The target is a dUTPase-like domain-containing protein from the barn swallow, Hirundo rustica rustica: MEIYGDLLSRLAASTLGSAGVDVCTAESVVIDSDKIHKVPLDAFGPLGDGMSAFLMGRSSATIQGIMVHLGLIDADFSGQIHAMVSTPTPPLTIPKGTQIAQLVPFKSSVSRTEDRS

The starting design is an 85-residue minibinder: QNYNTEFDLENEEHLELFISGLVQFIRAGFFDVVRSLLEWARIYLKRKGDEEFARYVYRRIRERLRRNGISEVDIEWTFSILERN

Modelled complex:
């Protein structure tokens, strides 16, 4: 399958099959229980151009026991993006700079021109 | 805050955004992304164990794909993943 999209490719799609932007942990974190932990990433909203994103885990992180729960980054979100992370084998240390997820952008907003005079 | 949150299909706003994203990625041909989203949804619905809710979600997805002109072949593929046991 070849994946082409002008906007998506400009947002960081690499060669074939990539629709997302890789994101890394912004600091070292320890997942010390079976609860979901918020893990800060090295990416900030807004993504631009009215784009929302899925925050999706990577198989390479999943194999290490880093379970990234599917997230929504709204188009108007402003601030540091966090992953919701759990592990089946606590405790687990995730070093700063670990590539644990990807942002997969899509258009979510509908333009409204329903002004009344 | 609800703008950097875990997806919850029982939240109608989240469901609408999820479905909107599915349509966009199917149209763009990003089927690896679509597969990942559908696998997530399958597991989510299986964990819920609410057959009525699952049928509601399936109906919302099928209707949206048809309204957006997605081929019956691609719709069939979508549900082969979403309803996989």
């Amino acid at each position: 399958m070849e994946i082409y999209g002008d906007l998506l490719s400009r947002l960081a799609a690499s060669t074939l099959g990539s629709a997302g932007v890789d994101v890394c942990t912004a600091e070292s974190v320890v997942i010390d229980s079976d609860k979901i932990h918020k893990v800060p990433l090295d990416a900030f909203g807004p993504l631009g151009d009215g784009m929302s994103a899925f925050l999706m885990g990577r198989s390479s992180a999943t194999i290490q026991g880093i379970m990234v729960h599917l997230g929504l980054i709204d188009a108007d979100f402003s601030g540091q993006i966090h992953a919701m992370v759990s592990t089946p084998t606590p405790p687990l240390t995730i070093p700063k700079g670990t590539q644990i997820a990807q942002l997969v952008p899509f258009k979510s907003s509908v333009s409204r021109t329903e002004d009344r005079s | 805050q609800n703008y950097n949150t875990e997806f919850d299909l029982e939240n109608e706003e989240h469901l609408e955004l999820f479905i909107s994203g599915l349509v966009q990625f199917i149209r763009a041909g990003f089927f690896d992304v679509v597969r990942s989203l559908l696998e997530w949804a399958r597991i989510y619905l299986k964990r819920k164990g609410d057959e009525e809710f699952a049928r509601y979600v399936y109906r919302r997805i099928r209707e949206r794909l048809r309204r957006n002109g997605i081929s019956e072949v691609d719709i069939e593929w979508t549900f082969s993943i979403l309803e996989r046991n």

The site centres on hydrophobic target residues F54, M56, L70, L72, V104 and F106. The binder's N-terminal segment runs alongside target L70 to D74, with binder T5 and F7 making backbone hydrogen bonds to L72 and L70, respectively. Binder N4 nestles among target I73, F77 and I81. The binder's first helix reaches from target L72 across F54 to F106 and K107, while its second covers V104, M56 and L70.

All structures and binding outcomes described here come from computation, not from experiment. Each mutant is built on the best design so far and compared with it.

## Mutant 1: F7->L/F18->Y

Binder F7, in a loop, touches target F54, L70 and L72, and binder F18, in the first helix, also meets F54. The modelled interface improves greatly, and both replacements are carried forward. Binder L7 keeps the backbone hydrogen bond and the contacts with L70 and L72, while Y18 stays against F54. A smaller residue at position 7 may ease crowding around F54, but neither replacement is tested alone.

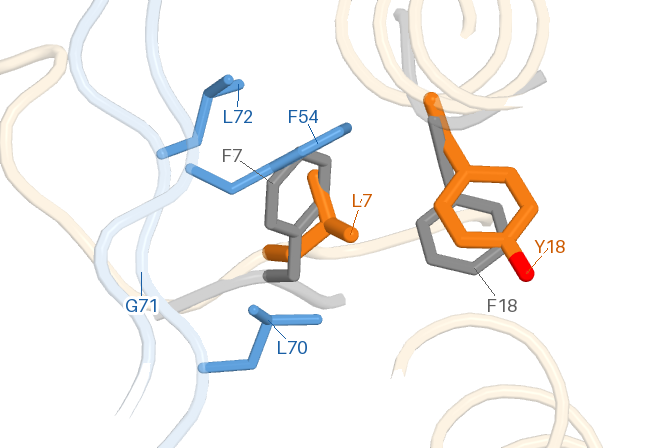
F7->L/F18->Y beside target F54, L70, G71 and L72, with old side chains gray, new ones orange and target residues blue. These views use one predicted model apiece and draw its polar contacts as dashes; a bond that most other predictions lack is treated as absent in the text.

## Mutant 2: T5->A

In the binder's strand, T5 pairs its backbone with that of target L72. The mutant is predicted to bind better and becomes the best design so far. Alanine makes the same hydrogen bond, so the threonine side chain appears dispensable, although the contacts do not explain the gain.

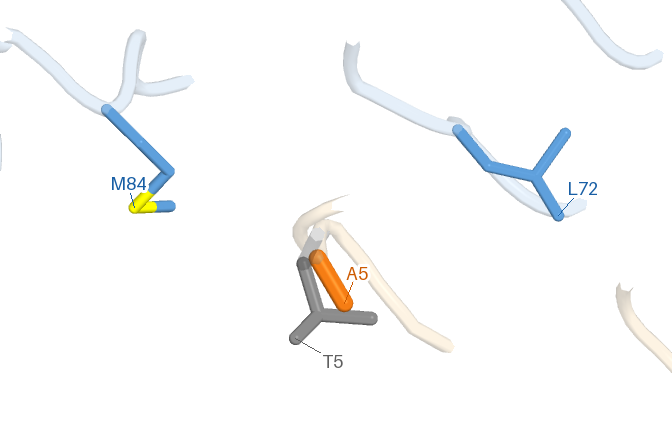
T5->A near target L72 and M84.

## Mutant 3: W40->Q

W40, in the binder's second helix, rests against target L70. The calculation strongly disfavors glutamine, so tryptophan stays. Q40 still reaches L70, but a smaller, polar side chain probably covers a leucine less well than the broad indole ring does. Binder Y3 also loses touch with target L72.

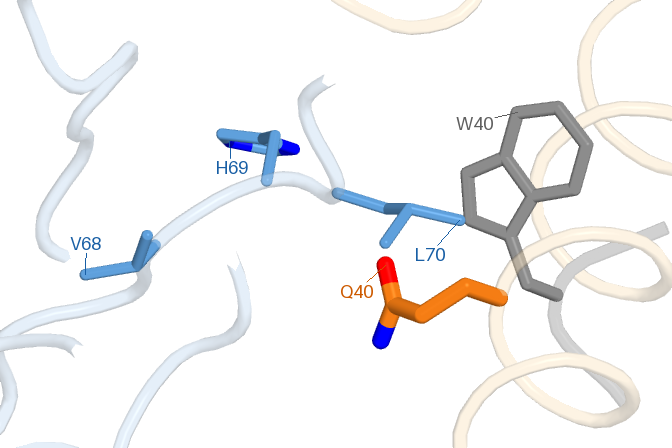
W40->Q beside target V68, H69 and L70.

## Mutant 4: Y3->G/E13->R/V73->R

Binder Y3, in the N-terminal loop, lies against target L72 and D74 and shares a backbone hydrogen bond with the latter. Binder E13 and V73, in the first and fourth helices, have no lasting target contact. This mutant is expected to be a weaker binder and is dropped. R13 gains a salt bridge with target D74, but G3 only grazes target I73 and F77, and binder N4 leaves target I81. The lost packing may outweigh the new charge pair.

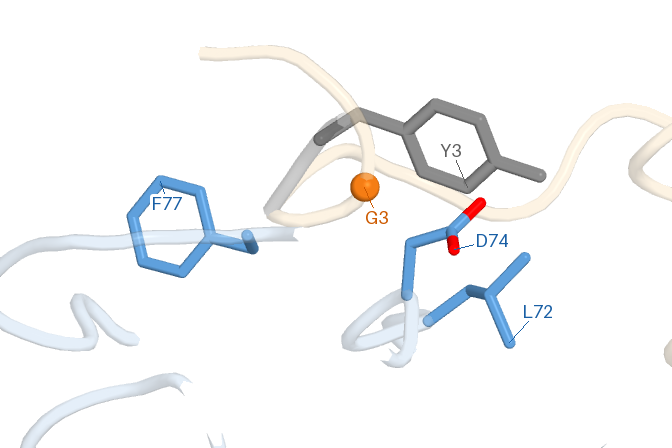
Y3->G with target L72, D74 and F77.

## Mutant 5: Y3->G/W40->Q/R55->E

Binder Y3 contacts target L72 and D74, W40 covers target L70, and R55, in the third helix, has no regular partner on the target. The modelled interface deteriorates sharply, and nothing is kept. The binder shifts, G3 merely brushes target F77, and binder N4 and E6 lose target I73 and H69. Q40 still meets L70. Removing both aromatic rings is the likely cause, with the share of R55->E unknown.

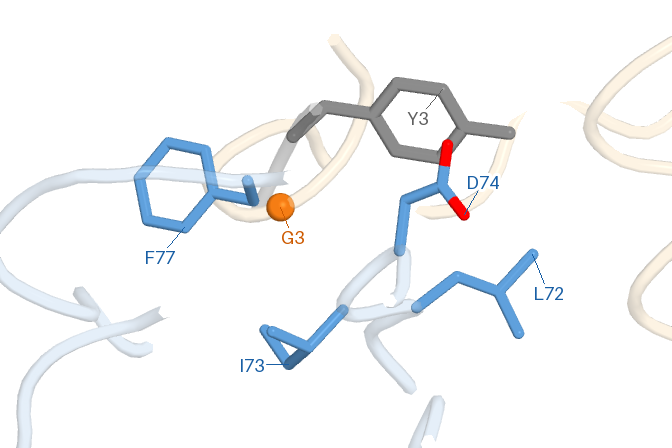
Y3->G among target L72, I73, D74 and F77.

## Mutant 6: Y3->G

Here binder Y3, the partner of target L72 and D74, is replaced alone. The mutant is predicted to bind far worse and is discarded. Glycine makes only glancing contacts, the backbone hydrogen bond disappears, and binder N4 loses target F77 and I81. A flexible residue with no side chain probably loosens the whole segment. The milder loss in mutant 4 suggests that its arginines, one or both, partly compensate.

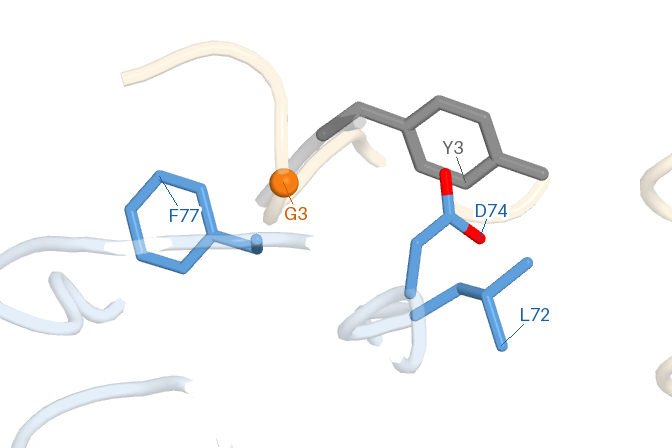
Y3->G near target L72, D74 and F77.

## Mutant 7: N68->E

N68 sits in the binder's third helix without a persistent target contact. Glutamate is disfavored by the calculation, and asparagine remains. E68 finds no partner either, and although binder Y3 slips off target L72, the contacts offer no direct explanation.

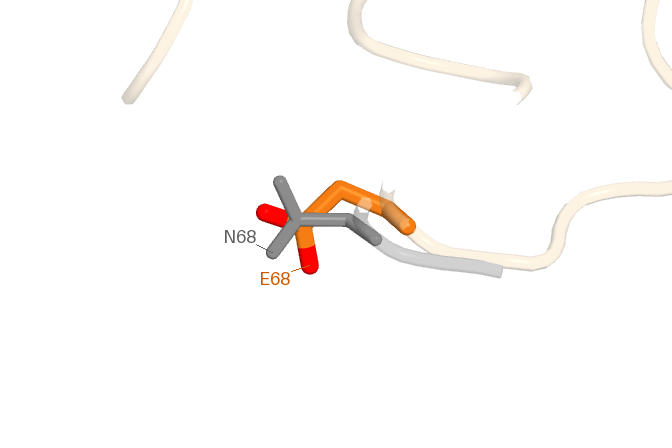
N68->E, with no target residue close enough to draw.

## Mutant 8: Y3->G/Y18->L

Binder Y3 lies on target L72 and D74, and binder Y18 on target F54. The result is expected to be a much weaker binder, so both tyrosines stay. G3 and L18 only skim the target, binder N4 loses target F77 and I81, and binder E6 loses target H69. Since Y3->G is very costly alone, the effect of leucine cannot be separated out.

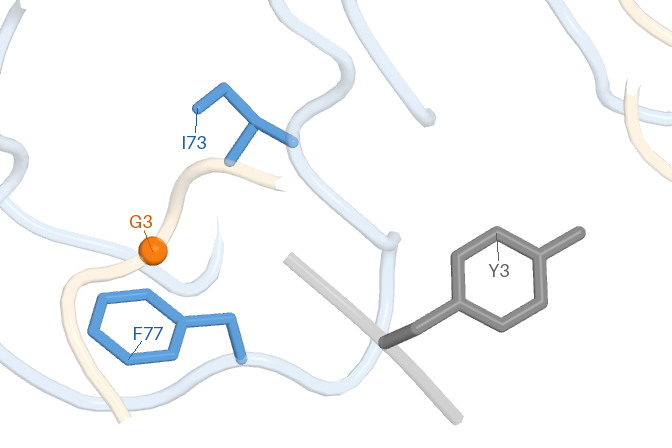
Y3->G near target I73 and F77, with the old binder laid onto the new pose.

## Mutant 9: L37->E

From the second helix, binder L37 fits among target F54, M56 and L70. The modelled interface deteriorates severely, and the replacement is rejected. The calculation no longer places the binder reliably, so no new contacts can be read. Burying a carboxylate among these nonpolar side chains would probably strip away its water without supplying a partner.

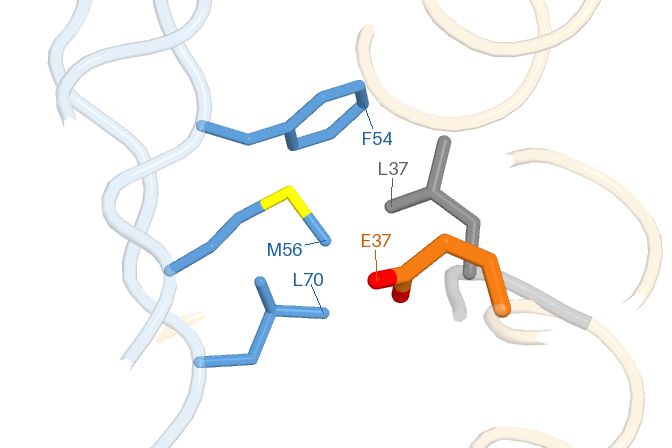
L37->E laid onto the earlier design's pose, with target F54, M56 and L70.

## Mutant 10: V33->P

Binder V33, early in the second helix, touches target V104. With proline the design is predicted to bind worse, and valine is retained. P33 keeps V104 and adds target A19, so lost contact is not the explanation. Proline's constrained backbone may instead alter how the helix begins.

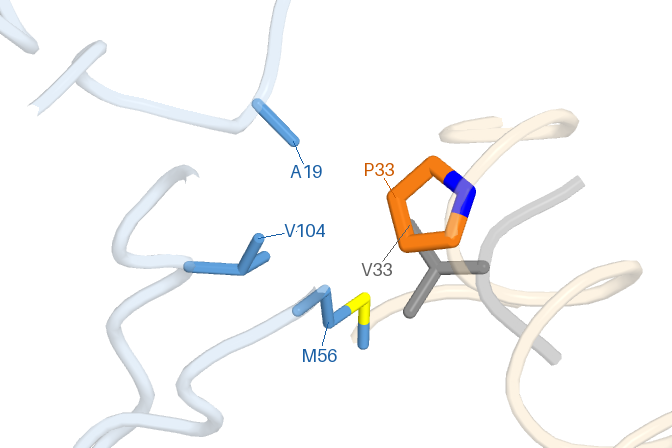
V33->P beside target A19, M56 and V104.

## Mutant 11: Q24->D

Q24, in the binder's first helix, lies along target F106 and K107 and hydrogen bonds to the K107 backbone. Aspartate is heavily disfavored by the calculation and is not adopted. A hydrogen bond survives, but packing against both residues goes, as does binder Y3's contact with target L72. The position seems to need glutamine's length, and perhaps its neutrality.

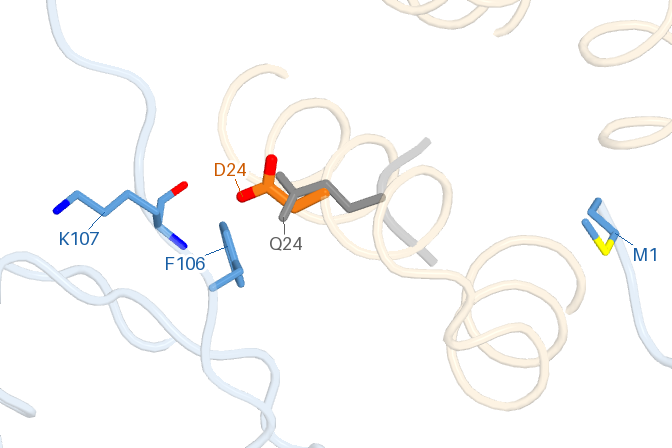
Q24->D with target M1, F106 and K107.

## Mutant 12: E6->Y

In the binder's strand, E6 leans on target H69. The mutant is predicted to bind much worse and is set aside. Y6 meets target I36 instead, the binder moves, and binder Y3 trades target L72 and D74, backbone hydrogen bond included, for F77. The large ring may fit only by displacing the N-terminal segment.

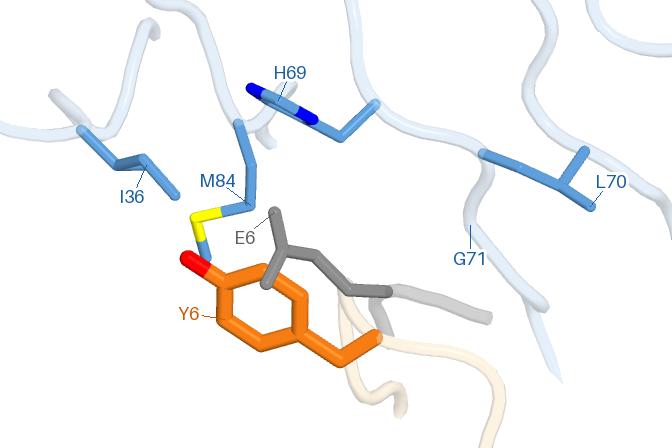
E6->Y among target I36, H69, L70, G71 and M84.

## Mutant 13: W40->R

Binder W40 covers target L70. Arginine is expected to give a far weaker binder, and the best design so far is unchanged. R40 still touches L70, as glutamine does in mutant 3. Together, the two results suggest that reaching this leucine is insufficient without a broad nonpolar face.

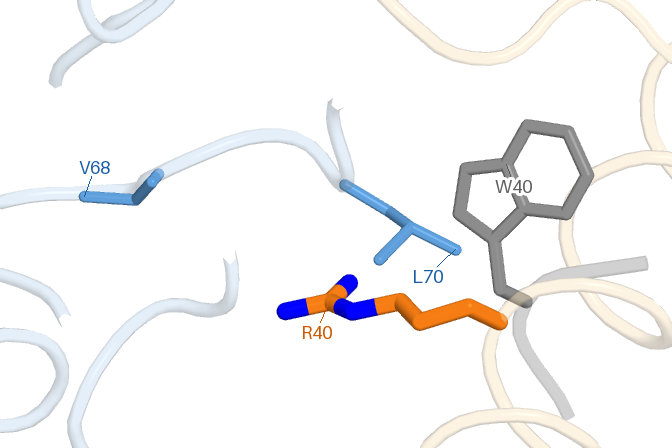
W40->R beside target V68 and L70.

## Mutant 14: N2->D/E16->Q/Q24->M

Binder N2, in the opening loop, touches target D76. In the first helix, E16 has no stable target contact and Q24 engages target F106 and K107. The modelled interface deteriorates markedly, and all three replacements are dropped. D2 leaves D76 and just brushes target F77, Q16 grazes target V110, and M24 keeps F106 but loses K107 and the hydrogen bond. Repulsion between the aspartates and loss of the Q24 amide are both plausible causes.

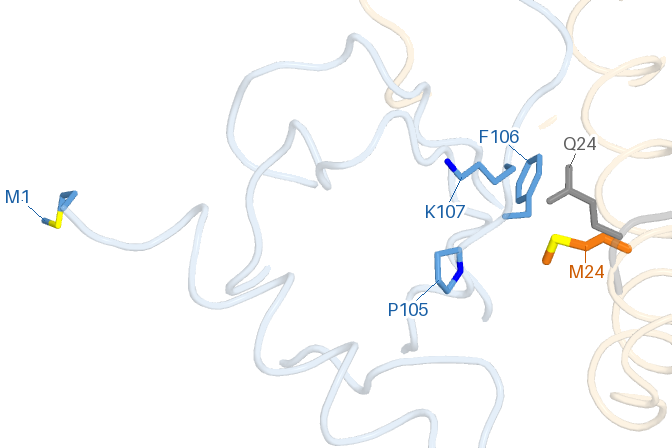
Q24->M near target M1, P105, F106 and K107.

## Mutant 15: Y18->V/S20->R

In the binder's first helix, Y18 contacts target F54 and S20 scarcely reaches target K107. The calculation strongly disfavors the pair, and neither is kept. V18 still meets F54, and binder R20 and R64 gain hydrogen bonds to the backbones of target S108 and R116, while binder E6 loses target H69. Valine's smaller size and poor helix propensity may matter, but the contacts do not settle the cause.

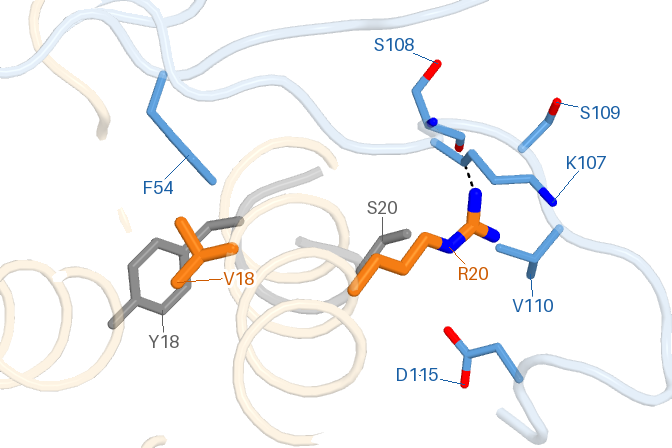
Y18->V/S20->R with target F54, K107, S108, S109, V110 and D115.

## Mutant 16: E6->I/L17->A/F25->Y

Binder E6 touches target H69. In the first helix, L17 contacts target L72, F106 and S108, and F25 contacts target F54, V104 and F106. The modelled interface improves, making this the best design so far.

The binder shifts, and I6 adds target M84 while keeping H69. A17 retains L72 and F106, and Y25 lies against target V104 and P105, hydrogen bonding to the P105 backbone. Binder L37 loses target L70. Isoleucine may supply nonpolar surface without the bulk of tyrosine at position 6, and the new hydrogen bond may help, but no single replacement can be credited.

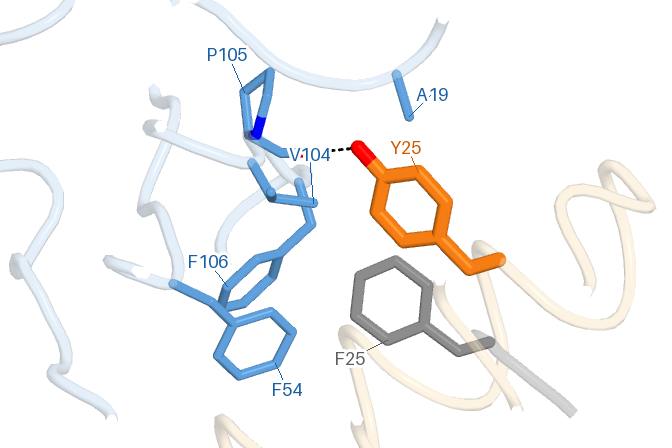
F25->Y among target A19, F54, V104, P105 and F106.

## Mutant 17: I26->L

I26, in the binder's first helix, makes no sustained target contact. Predicted binding is essentially unchanged, and isoleucine stays. Leucine gains no partner, though binder Y18 and V33 lose their contacts with target F54 and V104. A similar hydrophobic side chain appears tolerated here.

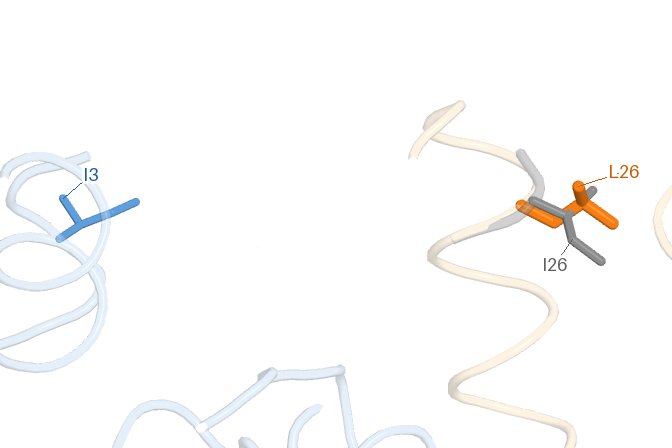
I26->L near target I3.

## Mutant 18: Y3->I/Q24->E/V33->S

Binder Y3 now touches and hydrogen bonds to target D74, Q24 engages target F106 and K107, and V33 sits against target L16 and V104. This mutant is predicted to bind far worse and is rejected. Binder I3 preserves the D74 interactions, E24 keeps F106 and a hydrogen bond but loses packing with K107, and S33 only grazes target S18. The binder shifts, and its Y18 leaves target F54. Lost packing at positions 24 and 33 is a likely contributor.

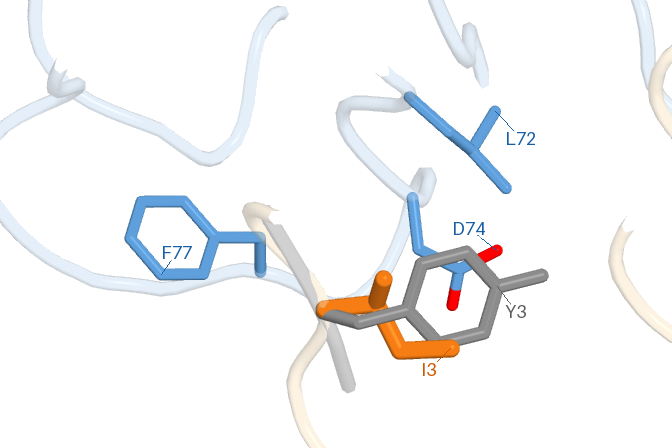
Y3->I beside target L72, D74 and F77.

## Mutant 19: A5->L/E16->L/W77->M

Binder A5 pairs with the backbone of target L72, E16 lightly touches target S109, and W77, in the fourth helix, covers target L8 and L11. The combination is expected to be a weaker binder and is not kept. L5 holds the backbone bond without adding packing, binder L16 has no lasting contact, and M77 moves to target L7. Binder Y3 loses its hydrogen bond to target D74, and Y18 leaves target F54. Extra bulk in the strand or loss of the indole could be responsible.

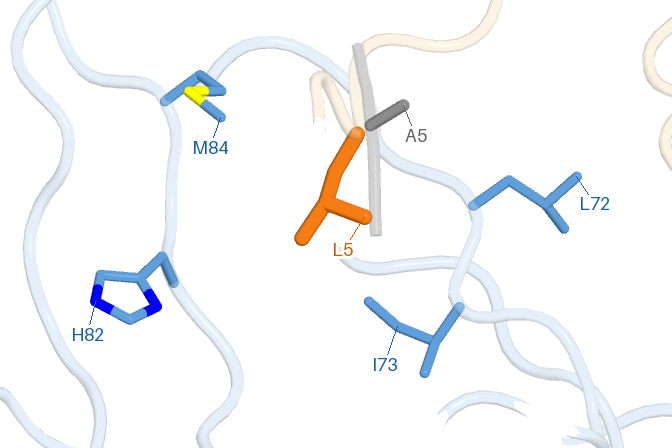
A5->L near target L72, I73, H82 and M84.

## The resulting design

The best design overall is mutant 16, which carries T5->A/E6->I/F7->L/L17->A/F18->Y/F25->Y: QNYNAILDLENEEHLEAYISGLVQYIRAGFFDVVRSLLEWARIYLKRKGDEEFARYVYRRIRERLRRNGISEVDIEWTFSILERN

It is predicted to bind far better than the starting design, and its interface is modelled with confidence.

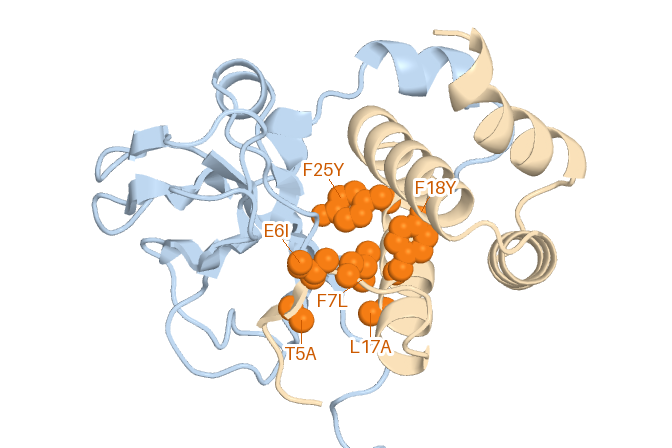
The whole final complex, with the target pale blue, the binder pale orange and side chains that differ from the start as orange spheres.

## What this target wants from a binder

The predictions favor an N-terminal segment that pairs its backbone with target L70, L72 and D74. On the binder, that goes with tyrosine at position 3, N4 tucked against target I73, F77 and I81, and a small residue at 5. Aliphatic residues at 6 and 7 also suit it, although they appear only in combined replacements.

Across the hydrophobic centre, the calculation favors binder L37 against target F54 and M56, a broad aromatic at 40 over target L70, and valine at 33 by target V104. Glutamine at binder position 24 supplies both packing and a hydrogen bond at target F106 and K107. Binder A17, Y18 and Y25 belong to favored combinations, with Y25 bonding to the target P105 backbone. Further out, binder F31 and W77 cover target L11, and the backbones of binder G29 and F31 bond to target S14, though none of these is tested alone.

The predictions argue against glycine at binder position 3, tyrosine at 6, aspartate at 24, proline at 33, a buried carboxylate at 37 and polar or charged residues at 40. In these mutants, a new salt bridge or hydrogen bond at the rim does not make up for giving away an aromatic side chain in the interface.